The starting design is an antibody Fv that sits against a largely helical surface of ClpS, the bacterial ATP-dependent Clp protease adapter protein. Every structure and change in binding described here is a computed prediction, not a measurement.

Target: MSEVASQKQSATRTRKKSKTGEPSLYKVILLNDDYTTFDFVVSVLTGIFGKSVPEAVTITADVHHKGSGICGVFTRDIAETKVDMVTQSSKKAGFPLRCTIEKA

Starting design: VH: QVQLVESGGGVVRPGRSLRLSCAASGFTFSDYAMNWVRQAPGKGLEWVAYIKKDGSEKYYRDSVKGRFTISRDDSKNTLYLQMNSLRTEDTAVYYCARADDLSFFFGSSSGGLDVWGLGTTVTVSS VL: DIVMTQSPLSLSVTPGEPASISCRSSQSVQSIAGILYVDWYLQKPGHSPQLLIYLYVVPDSGVPDRFSGSGSGTEYTLKISRVEAEDVGVYYCMQNYQYPKTFGQGTKLEIK

Structure prediction before any mutation:
Amino acid sequence: MSEVASQKQSATRTRKKSKTGEPSLYKVILLNDDYTTFDFVVSVLTGIFGKSVPEAVTITADVHHKGSGICGVFTRDIAETKVDMVTQSSKKAGFPLRCTIEKA
Amino acid sequence: QVQLVESGGGVVRPGRSLRLSCAASGFTFSDYAMNWVRQAPGKGLEWVAYIKKDGSEKYYRDSVKGRFTISRDDSKNTLYLQMNSLRTEDTAVYYCARADDLSFFFGSSSGGLDVWGLGTTVTVSS
Amino acid sequence: DIVMTQSPLSLSVTPGEPASISCRSSQSVQSIAGILYVDWYLQKPGHSPQLLIYLYVVPDSGVPDRFSGSGSGTEYTLKISRVEAEDVGVYYCMQNYQYPKTFGQGTKLEIK
């Protein structure tokens, strides 16, 4: 525990220094709805977010039961691109699936 | 608490009818698809019938098609199984079971059967 | 109908040891997205069945994390990492891919 705390403090100072030159990270969050199929959500997670099928199934079940779930963490530009890809794929398939971003 | 309670079982002769009921409580019944599953004495589980949460789709195992009818009354939070032309091979404990409806467009299956009743016994003998 | 075949049909396990139950389907239960529509149920002696795993890998709420599911092709596996006395009963797989839904014949798990 003390070694971990020591690494945290050192990493925090290093990250502070790196933070001035590094972009902020954003979570891409998938939102549940009552119309999008399980299969489609799994296909979005594998195709757009690179999840394995078991991983995607688990995330999809969490979104269904908890109302939302994290698809990944990215820089802002990439997170916005991922959101747009989900929106466009959902529109093509005729589903109301949505996602949002929030700072990590 | 989430609960399913079956009733309406009994002992009948072949060719007769029974109507099973399943009373639901502790959850919004209209949000869920419902199933009947049976278990003959000393045997494994056998799926019998399914009804979609909006009642628009019903499916049956082949051996009961034309004889059994699944239905639901959401105003009474009750699932039914009308069993006509009963045969000795229909002898079993009958369970009702709840599932999420995961396939509302062109779905092939529901979610898992996550809540089960205690069962009601149907015995068909001469 | 899709036939679900379990093995073994009976399993005797020392408490604390792992157990593995296999289920094979006579045809694919895989969707286009790659989901295997297989559930696992436990029926403890004198009780109604209870859901353990659905969508081949998702544990139901409250299921201990020692239970896990996996599968590929037409073979599916339920694993118990450390068997406990309360795990005694009959385990069933079920395909939830197409109608009619079909169960395996059951695997009885006992403690040695």

The prefixes H: and L: mark the binder's heavy and light chains, each numbered sequentially, and unprefixed residues belong to ClpS.

CDR-L1 gathers around Asp39, which hydrogen-bonds to L:Ser31 and L:Tyr37. CDR-L2 covers a hydrophobic patch formed by Phe38, Pro54, Val57 and Ala61. CDR-H3 reaches Phe38 and bonds to His64 through H:Asp100, while the framework residue L:Tyr54 bonds to His65. Each trial mutates the template, meaning the best design so far.

## Trial 1: Beside Phe38

Q: H:p.Leu102Ile/H:p.Phe105Pro: keep or toss?

A: Keep; predicted binding improves, and this becomes the template. H:Ile102 still rests on Phe38 but loses leucine's contact with His64, and proline gives up a faint touch on Tyr35 and Thr37. The contacts don't explain the gain, though proline may usefully stiffen the loop.

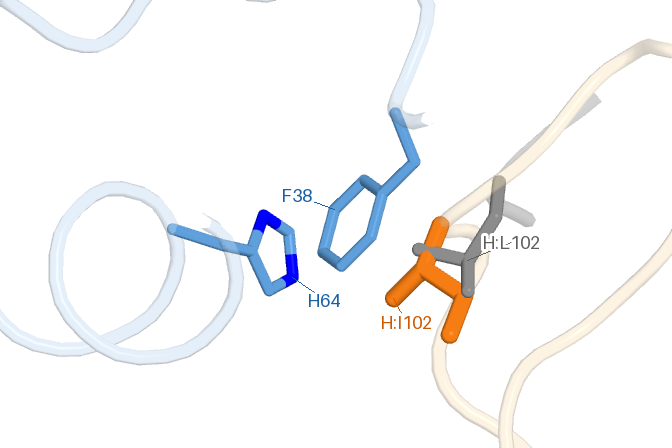
H:p.Leu102Ile near Phe38 and His64, with the old side chain gray, the new one orange and target residues blue. The close-ups each come from a single predicted structure, whose polar contacts are dashed; the text follows the consensus of the predictions, so the two can differ.

## Trial 2: A glycine and a hydroxyl

Q: Were the binder to carry L:p.Gly34Gln/L:p.Tyr54Phe, how would it fare?

A: Far worse than the template, by prediction. Glutamine leans on Val53, which glycine only grazes, but phenylalanine lacks the hydroxyl that bonds to His65. Losing either that bond or glycine's backbone freedom could be responsible.

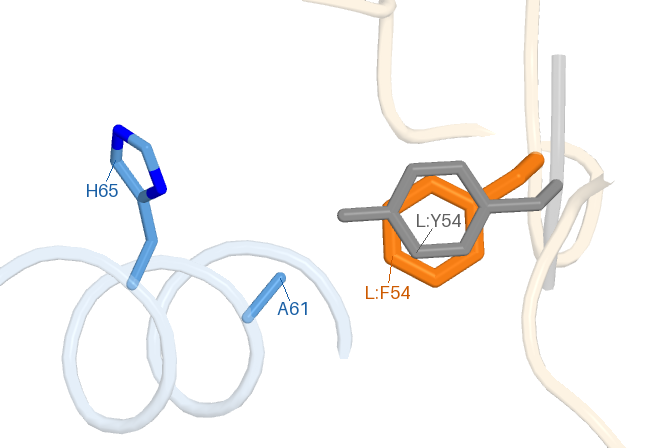
L:p.Tyr54Phe with Ala61 and His65.

## Trial 3: Aspartates out and in

Q: Is H:p.Asp101Gly/L:p.Ala33Asp/L:p.Gly34Met harmful or helpful to the complex?

A: Very harmful in the model. L:Ala33 nestles against Asp39, Val42 and Ser43 and bonds to Asp39 through its backbone. Aspartate loses that fit and puts two negative charges together, a plausible penalty. Methionine adds contact with Val53, while H:Gly101 skims His64 as its predecessor does.

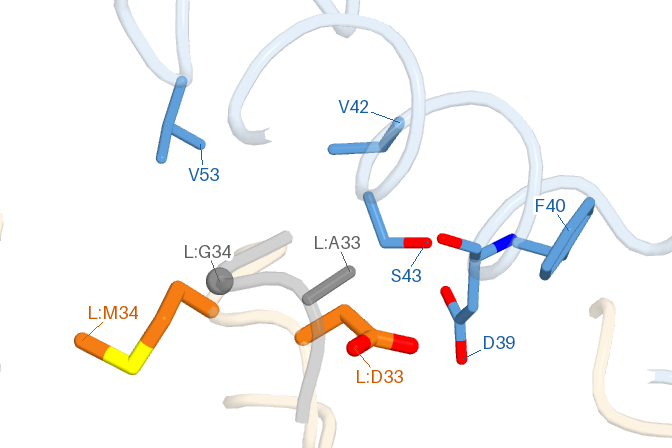
L:p.Ala33Asp/L:p.Gly34Met among Asp39, Val42, Ser43 and Val53.

## Trial 4: Smaller side chains

Q: Does H:p.Asp100Ser/L:p.Tyr37Val/L:p.Tyr56Gly damage binding?

A: It does; predicted binding suffers. Serine drops the hydrogen bond to His64, and both tyrosines' light contacts disappear. The shorter replacements seem unable to reach ClpS.

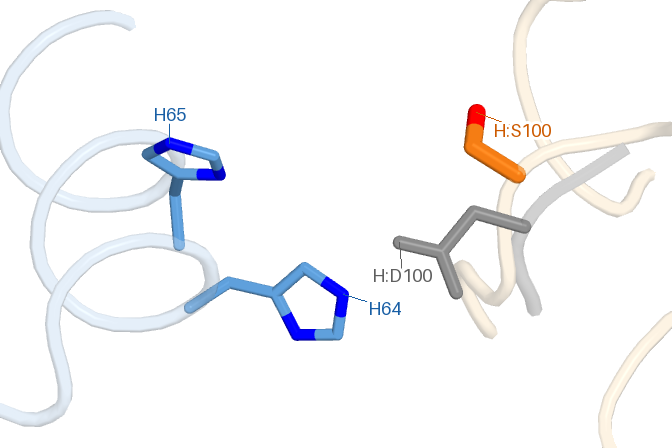
H:p.Asp100Ser beside His64 and His65.

## Trial 5: The valine pair

Q: Verdict on L:p.Gly34Asn/L:p.Val57Leu/L:p.Val58Ala?

A: Strongly detrimental, as computed. Leucine holds Pro54 but loses the target's Val57, alanine lets go of Val57 and Ala61, and asparagine finds no lasting partner. L:Ala33 and L:Ile35 also shed hydrophobic contacts, suggesting that both loops fit more loosely.

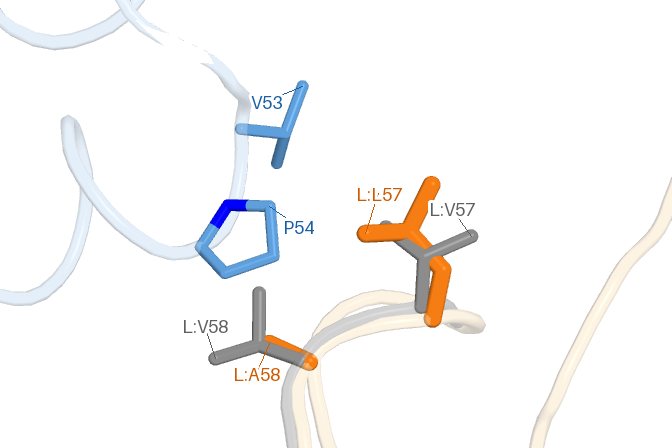
L:p.Val57Leu/L:p.Val58Ala near Val53 and Pro54, with the old binder overlaid on the new pose.

## Trial 6: Lysine in CDR-H3

Q: What happens to binding with H:p.Ile102Lys/L:p.Gly34Val?

A: It is predicted to fall sharply. Lysine leaves Phe38 and merely brushes Asp34 and His64, probably a poor exchange for nonpolar packing against a ring. Valine, like glycine, hardly engages Val53.

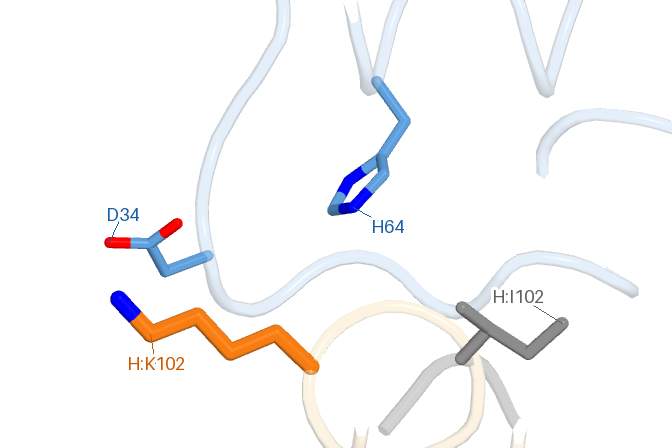
H:p.Ile102Lys near Asp34 and His64, with the old binder overlaid on the new pose.

## Trial 7: A greasier CDR-L1

Q: L:p.Gly34Leu/L:p.Tyr37Phe: keep or toss?

A: Toss; modelled binding worsens. Leucine settles against Val53, while phenylalanine loses tyrosine's glancing contacts with Phe38 and Asp39. Every replacement of L:Gly34 so far accompanies a loss, hinting that the loop needs glycine, although none is tested alone.

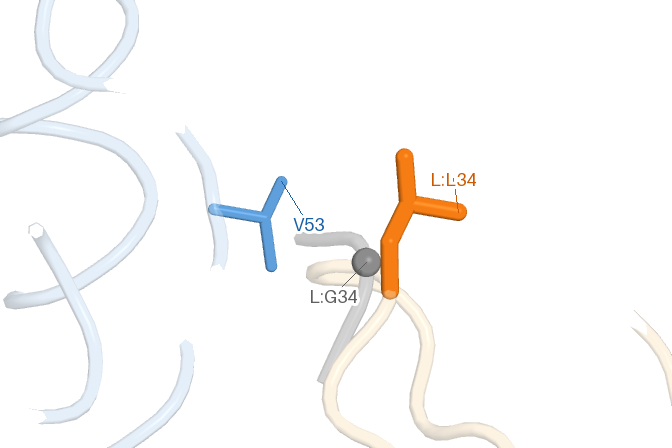
L:p.Gly34Leu next to Val53.

## Trial 8: Tyrosines to phenylalanines

Q: How would a binder carrying L:p.Tyr54Phe/L:p.Tyr56Phe fare?

A: It is expected to do worse than the template. L:Phe56 sits more firmly on Val53 and Pro54, and L:Phe54 lies against His65 without the hydrogen bond. The added packing apparently cannot replace that polar link.

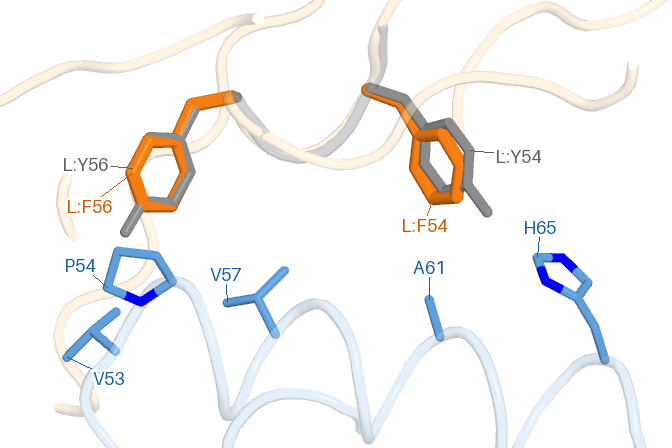
L:p.Tyr54Phe/L:p.Tyr56Phe with the target's Val53, Pro54, Val57, Ala61 and His65.

## Trial 9: Histidine and tryptophan

Q: Is L:p.Ser31His/L:p.Tyr56Trp harmful or helpful?

A: Markedly harmful, by prediction. Tryptophan firms up the contacts with Val53, Pro54 and Val57. Histidine, however, meets Asp39 without serine's hydrogen bond, and L:Ala33 loses its packing on Asp39 and Val42. A small donor seems to suit this spot better.

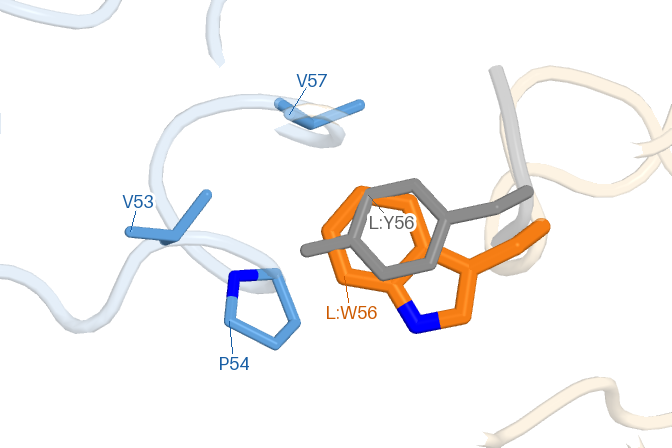
L:p.Tyr56Trp beside the target's Val53, Pro54 and Val57.

## Trial 10: Around Asp39

Q: Does L:p.Ser31Asn/L:p.Ala33His damage binding?

A: It does; computed binding weakens. Asparagine preserves serine's bond to Asp39, but histidine loses alanine's backbone bond and its contact with Val42. That points to bulk at L:Ala33 as the likelier problem.

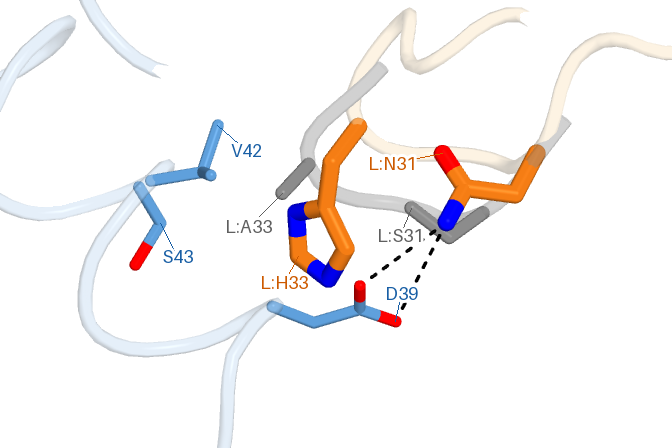
L:p.Ser31Asn/L:p.Ala33His with Asp39, Val42 and Ser43.

## Trial 11: Valine and arginine

Q: Verdict on H:p.Ile102Val/L:p.Tyr54Arg?

A: Detrimental in the model. The shorter valine no longer reaches Phe38, and arginine only grazes His65. The binder shifts, bringing H:Pro105 onto His64 and H:Phe106 onto Asn32 and Thr36, while H:Asp100 loses its bond to His64. The new contacts apparently don't cover the loss of both histidine bonds.

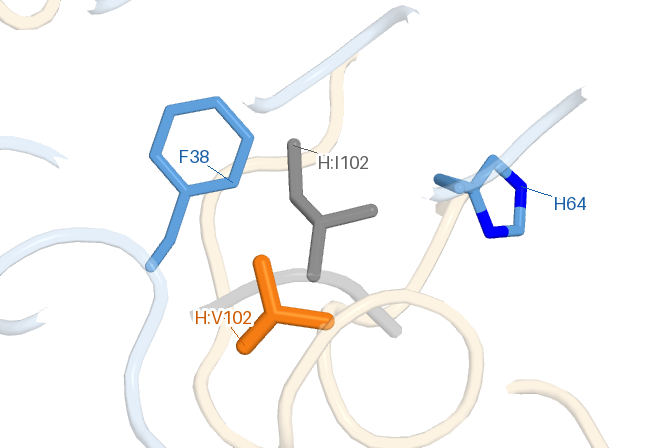
H:p.Ile102Val with Phe38 and His64.

## Trial 12: At the interface edge

Q: What happens to binding with H:p.Ser103Asp/H:p.Phe104Gly/L:p.Pro59Arg?

A: Predicted binding increases, and this becomes the template. Aspartate gains a faint touch on Phe38, glycine loses one on Thr37, and arginine, like proline, makes no stable contact. Elsewhere, L:Tyr54 adds packing on Ala61 and His65, while L:Ile35 loses Asp39 and Val57. The benefit may come indirectly from loop shape, and no single mutation can be credited.

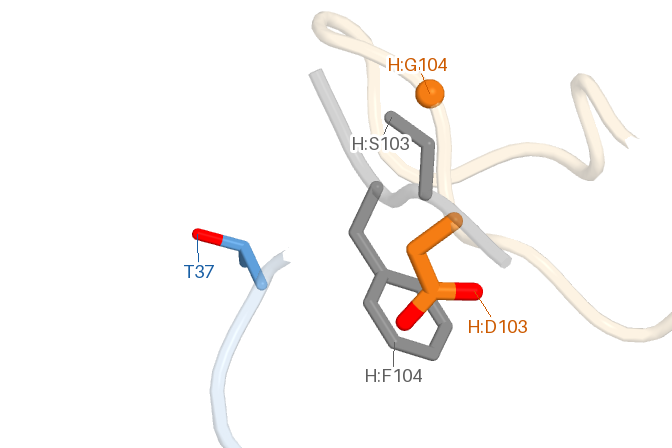
H:p.Ser103Asp/H:p.Phe104Gly near Thr37.

## Trial 13: Swapping leucine and valine

Q: L:p.Leu55Val/L:p.Val57Leu: keep or toss?

A: Toss; binding is predicted to worsen. Both positions keep their partners, but L:Ala33 loses its backbone bond and L:Tyr54 its packing, even as L:Ile35 and L:Tyr37 regain Asp39. Side-chain shape here may govern how the rest of the light chain sits.

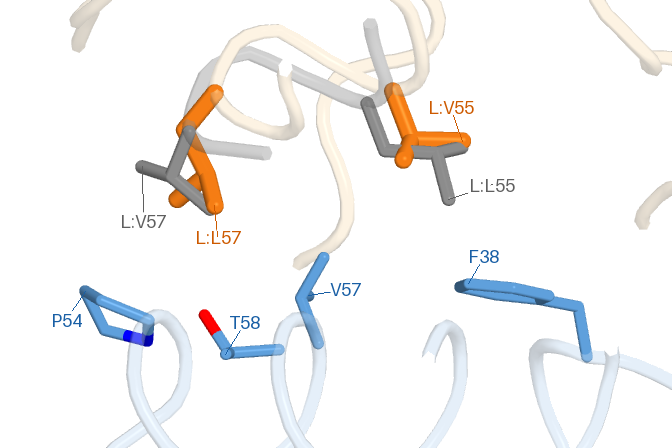
L:p.Leu55Val/L:p.Val57Leu with the target's Phe38, Pro54, Val57 and Thr58.

## Trial 14: Two leucines

Q: Were the binder to carry H:p.Asp103Leu/L:p.Val58Leu, how would it fare?

A: Worse than the template, as modelled. H:Leu103 gains Tyr35, Thr37 and a backbone bond with Phe38, while L:Leu58 trades Ala61 for Thr58. Meanwhile L:Tyr54 loses Ala61 and its bond to His65, and L:Val57 leaves Pro54. Those losses plausibly outweigh the gains.

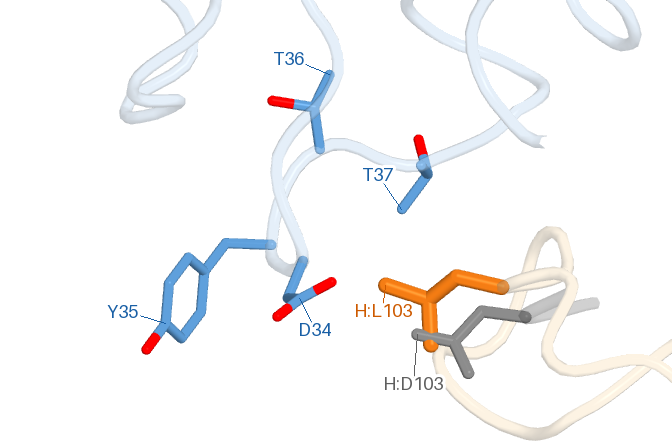
H:p.Asp103Leu alongside Asp34, Tyr35, Thr36 and Thr37.

## Trial 15: Adding hydroxyls

Q: Is H:p.Ile102Ser/L:p.Ala33Tyr/L:p.Ile35Tyr harmful or helpful?

A: Predicted to be very harmful. Serine gives up isoleucine's contacts with Phe38 and His64 in this template, and L:Tyr33 loses Val42 and the backbone bond to Asp39. L:Tyr35 packs broadly and bonds to Asp39, but the binder shifts, breaking the bonds from L:Ser31 to Asp39 and from H:Asp100 to His65. The rings may be too large for the original seating.

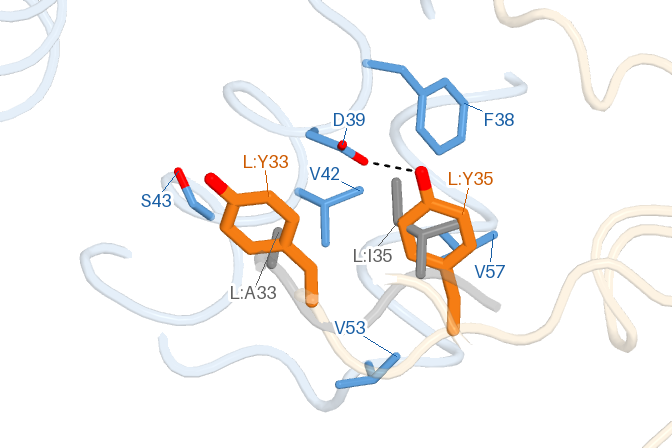
L:p.Ala33Tyr/L:p.Ile35Tyr with target residues including Phe38, Asp39, Val42 and Ser43.

## Trial 16: Two charges

Q: Does L:p.Ala33Asp/L:p.Tyr54Arg damage binding?

A: It does; computed binding suffers badly. Aspartate again loses the backbone bond and probably repels Asp39, while arginine abandons Ala61 and His65. Contacts regained by L:Ile35 and L:Tyr37 do not rescue the design.

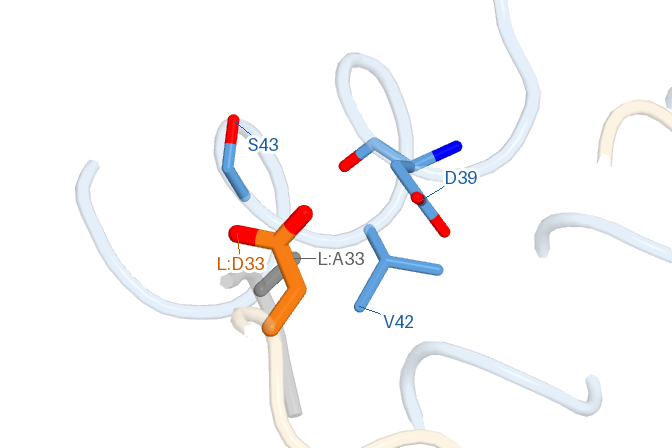
L:p.Ala33Asp beside Asp39, Val42 and Ser43.

## What ClpS wants from a binder

The best design by prediction combines trials 1 and 12, carrying H:p.Leu102Ile/H:p.Ser103Asp/H:p.Phe104Gly/H:p.Phe105Pro/L:p.Pro59Arg. It outranks the start, and its interface is modelled with confidence.

Final design: VH: QVQLVESGGGVVRPGRSLRLSCAASGFTFSDYAMNWVRQAPGKGLEWVAYIKKDGSEKYYRDSVKGRFTISRDDSKNTLYLQMNSLRTEDTAVYYCARADDIDGPFGSSSGGLDVWGLGTTVTVSS VL: DIVMTQSPLSLSVTPGEPASISCRSSQSVQSIAGILYVDWYLQKPGHSPQLLIYLYVVRDSGVPDRFSGSGSGTEYTLKISRVEAEDVGVYYCMQNYQYPKTFGQGTKLEIK

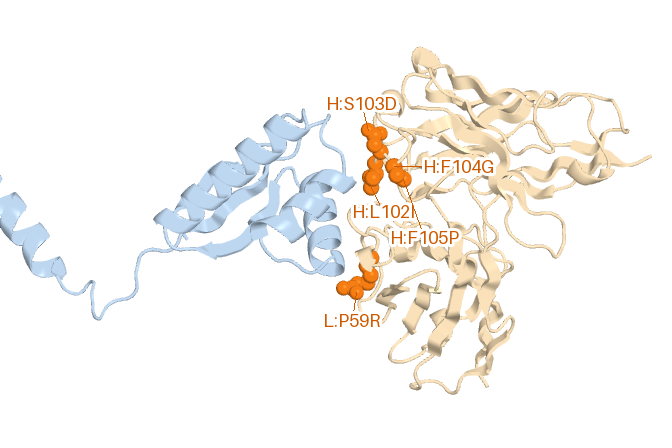
The final complex, with ClpS pale blue, the binder pale orange and side chains that differ from the start as orange spheres.

Because mutations always come in groups, the preferences at single positions are inferences. Around Asp39, the predictions favor small, uncharged residues: a hydrogen-bond donor at L:Ser31, a snug L:Ala33 and a flexible L:Gly34. At His64 and His65, they favor the carboxylate of H:Asp100 and the ring and hydroxyl of L:Tyr54. Across Phe38, Val42, Pro54, Val57 and Ala61, they favor closely sized aliphatic side chains, supplied by H:Ile102, L:Ile35, L:Leu55, L:Val57 and L:Val58.

The predictions leave room to reshape CDR-H3 just beyond H:Ile102. They disfavor negative charge or bulk beside Asp39, polar replacements for H:Ile102, resizing the aliphatic residues of CDR-L2, and extra packing that costs the established hydrogen bonds.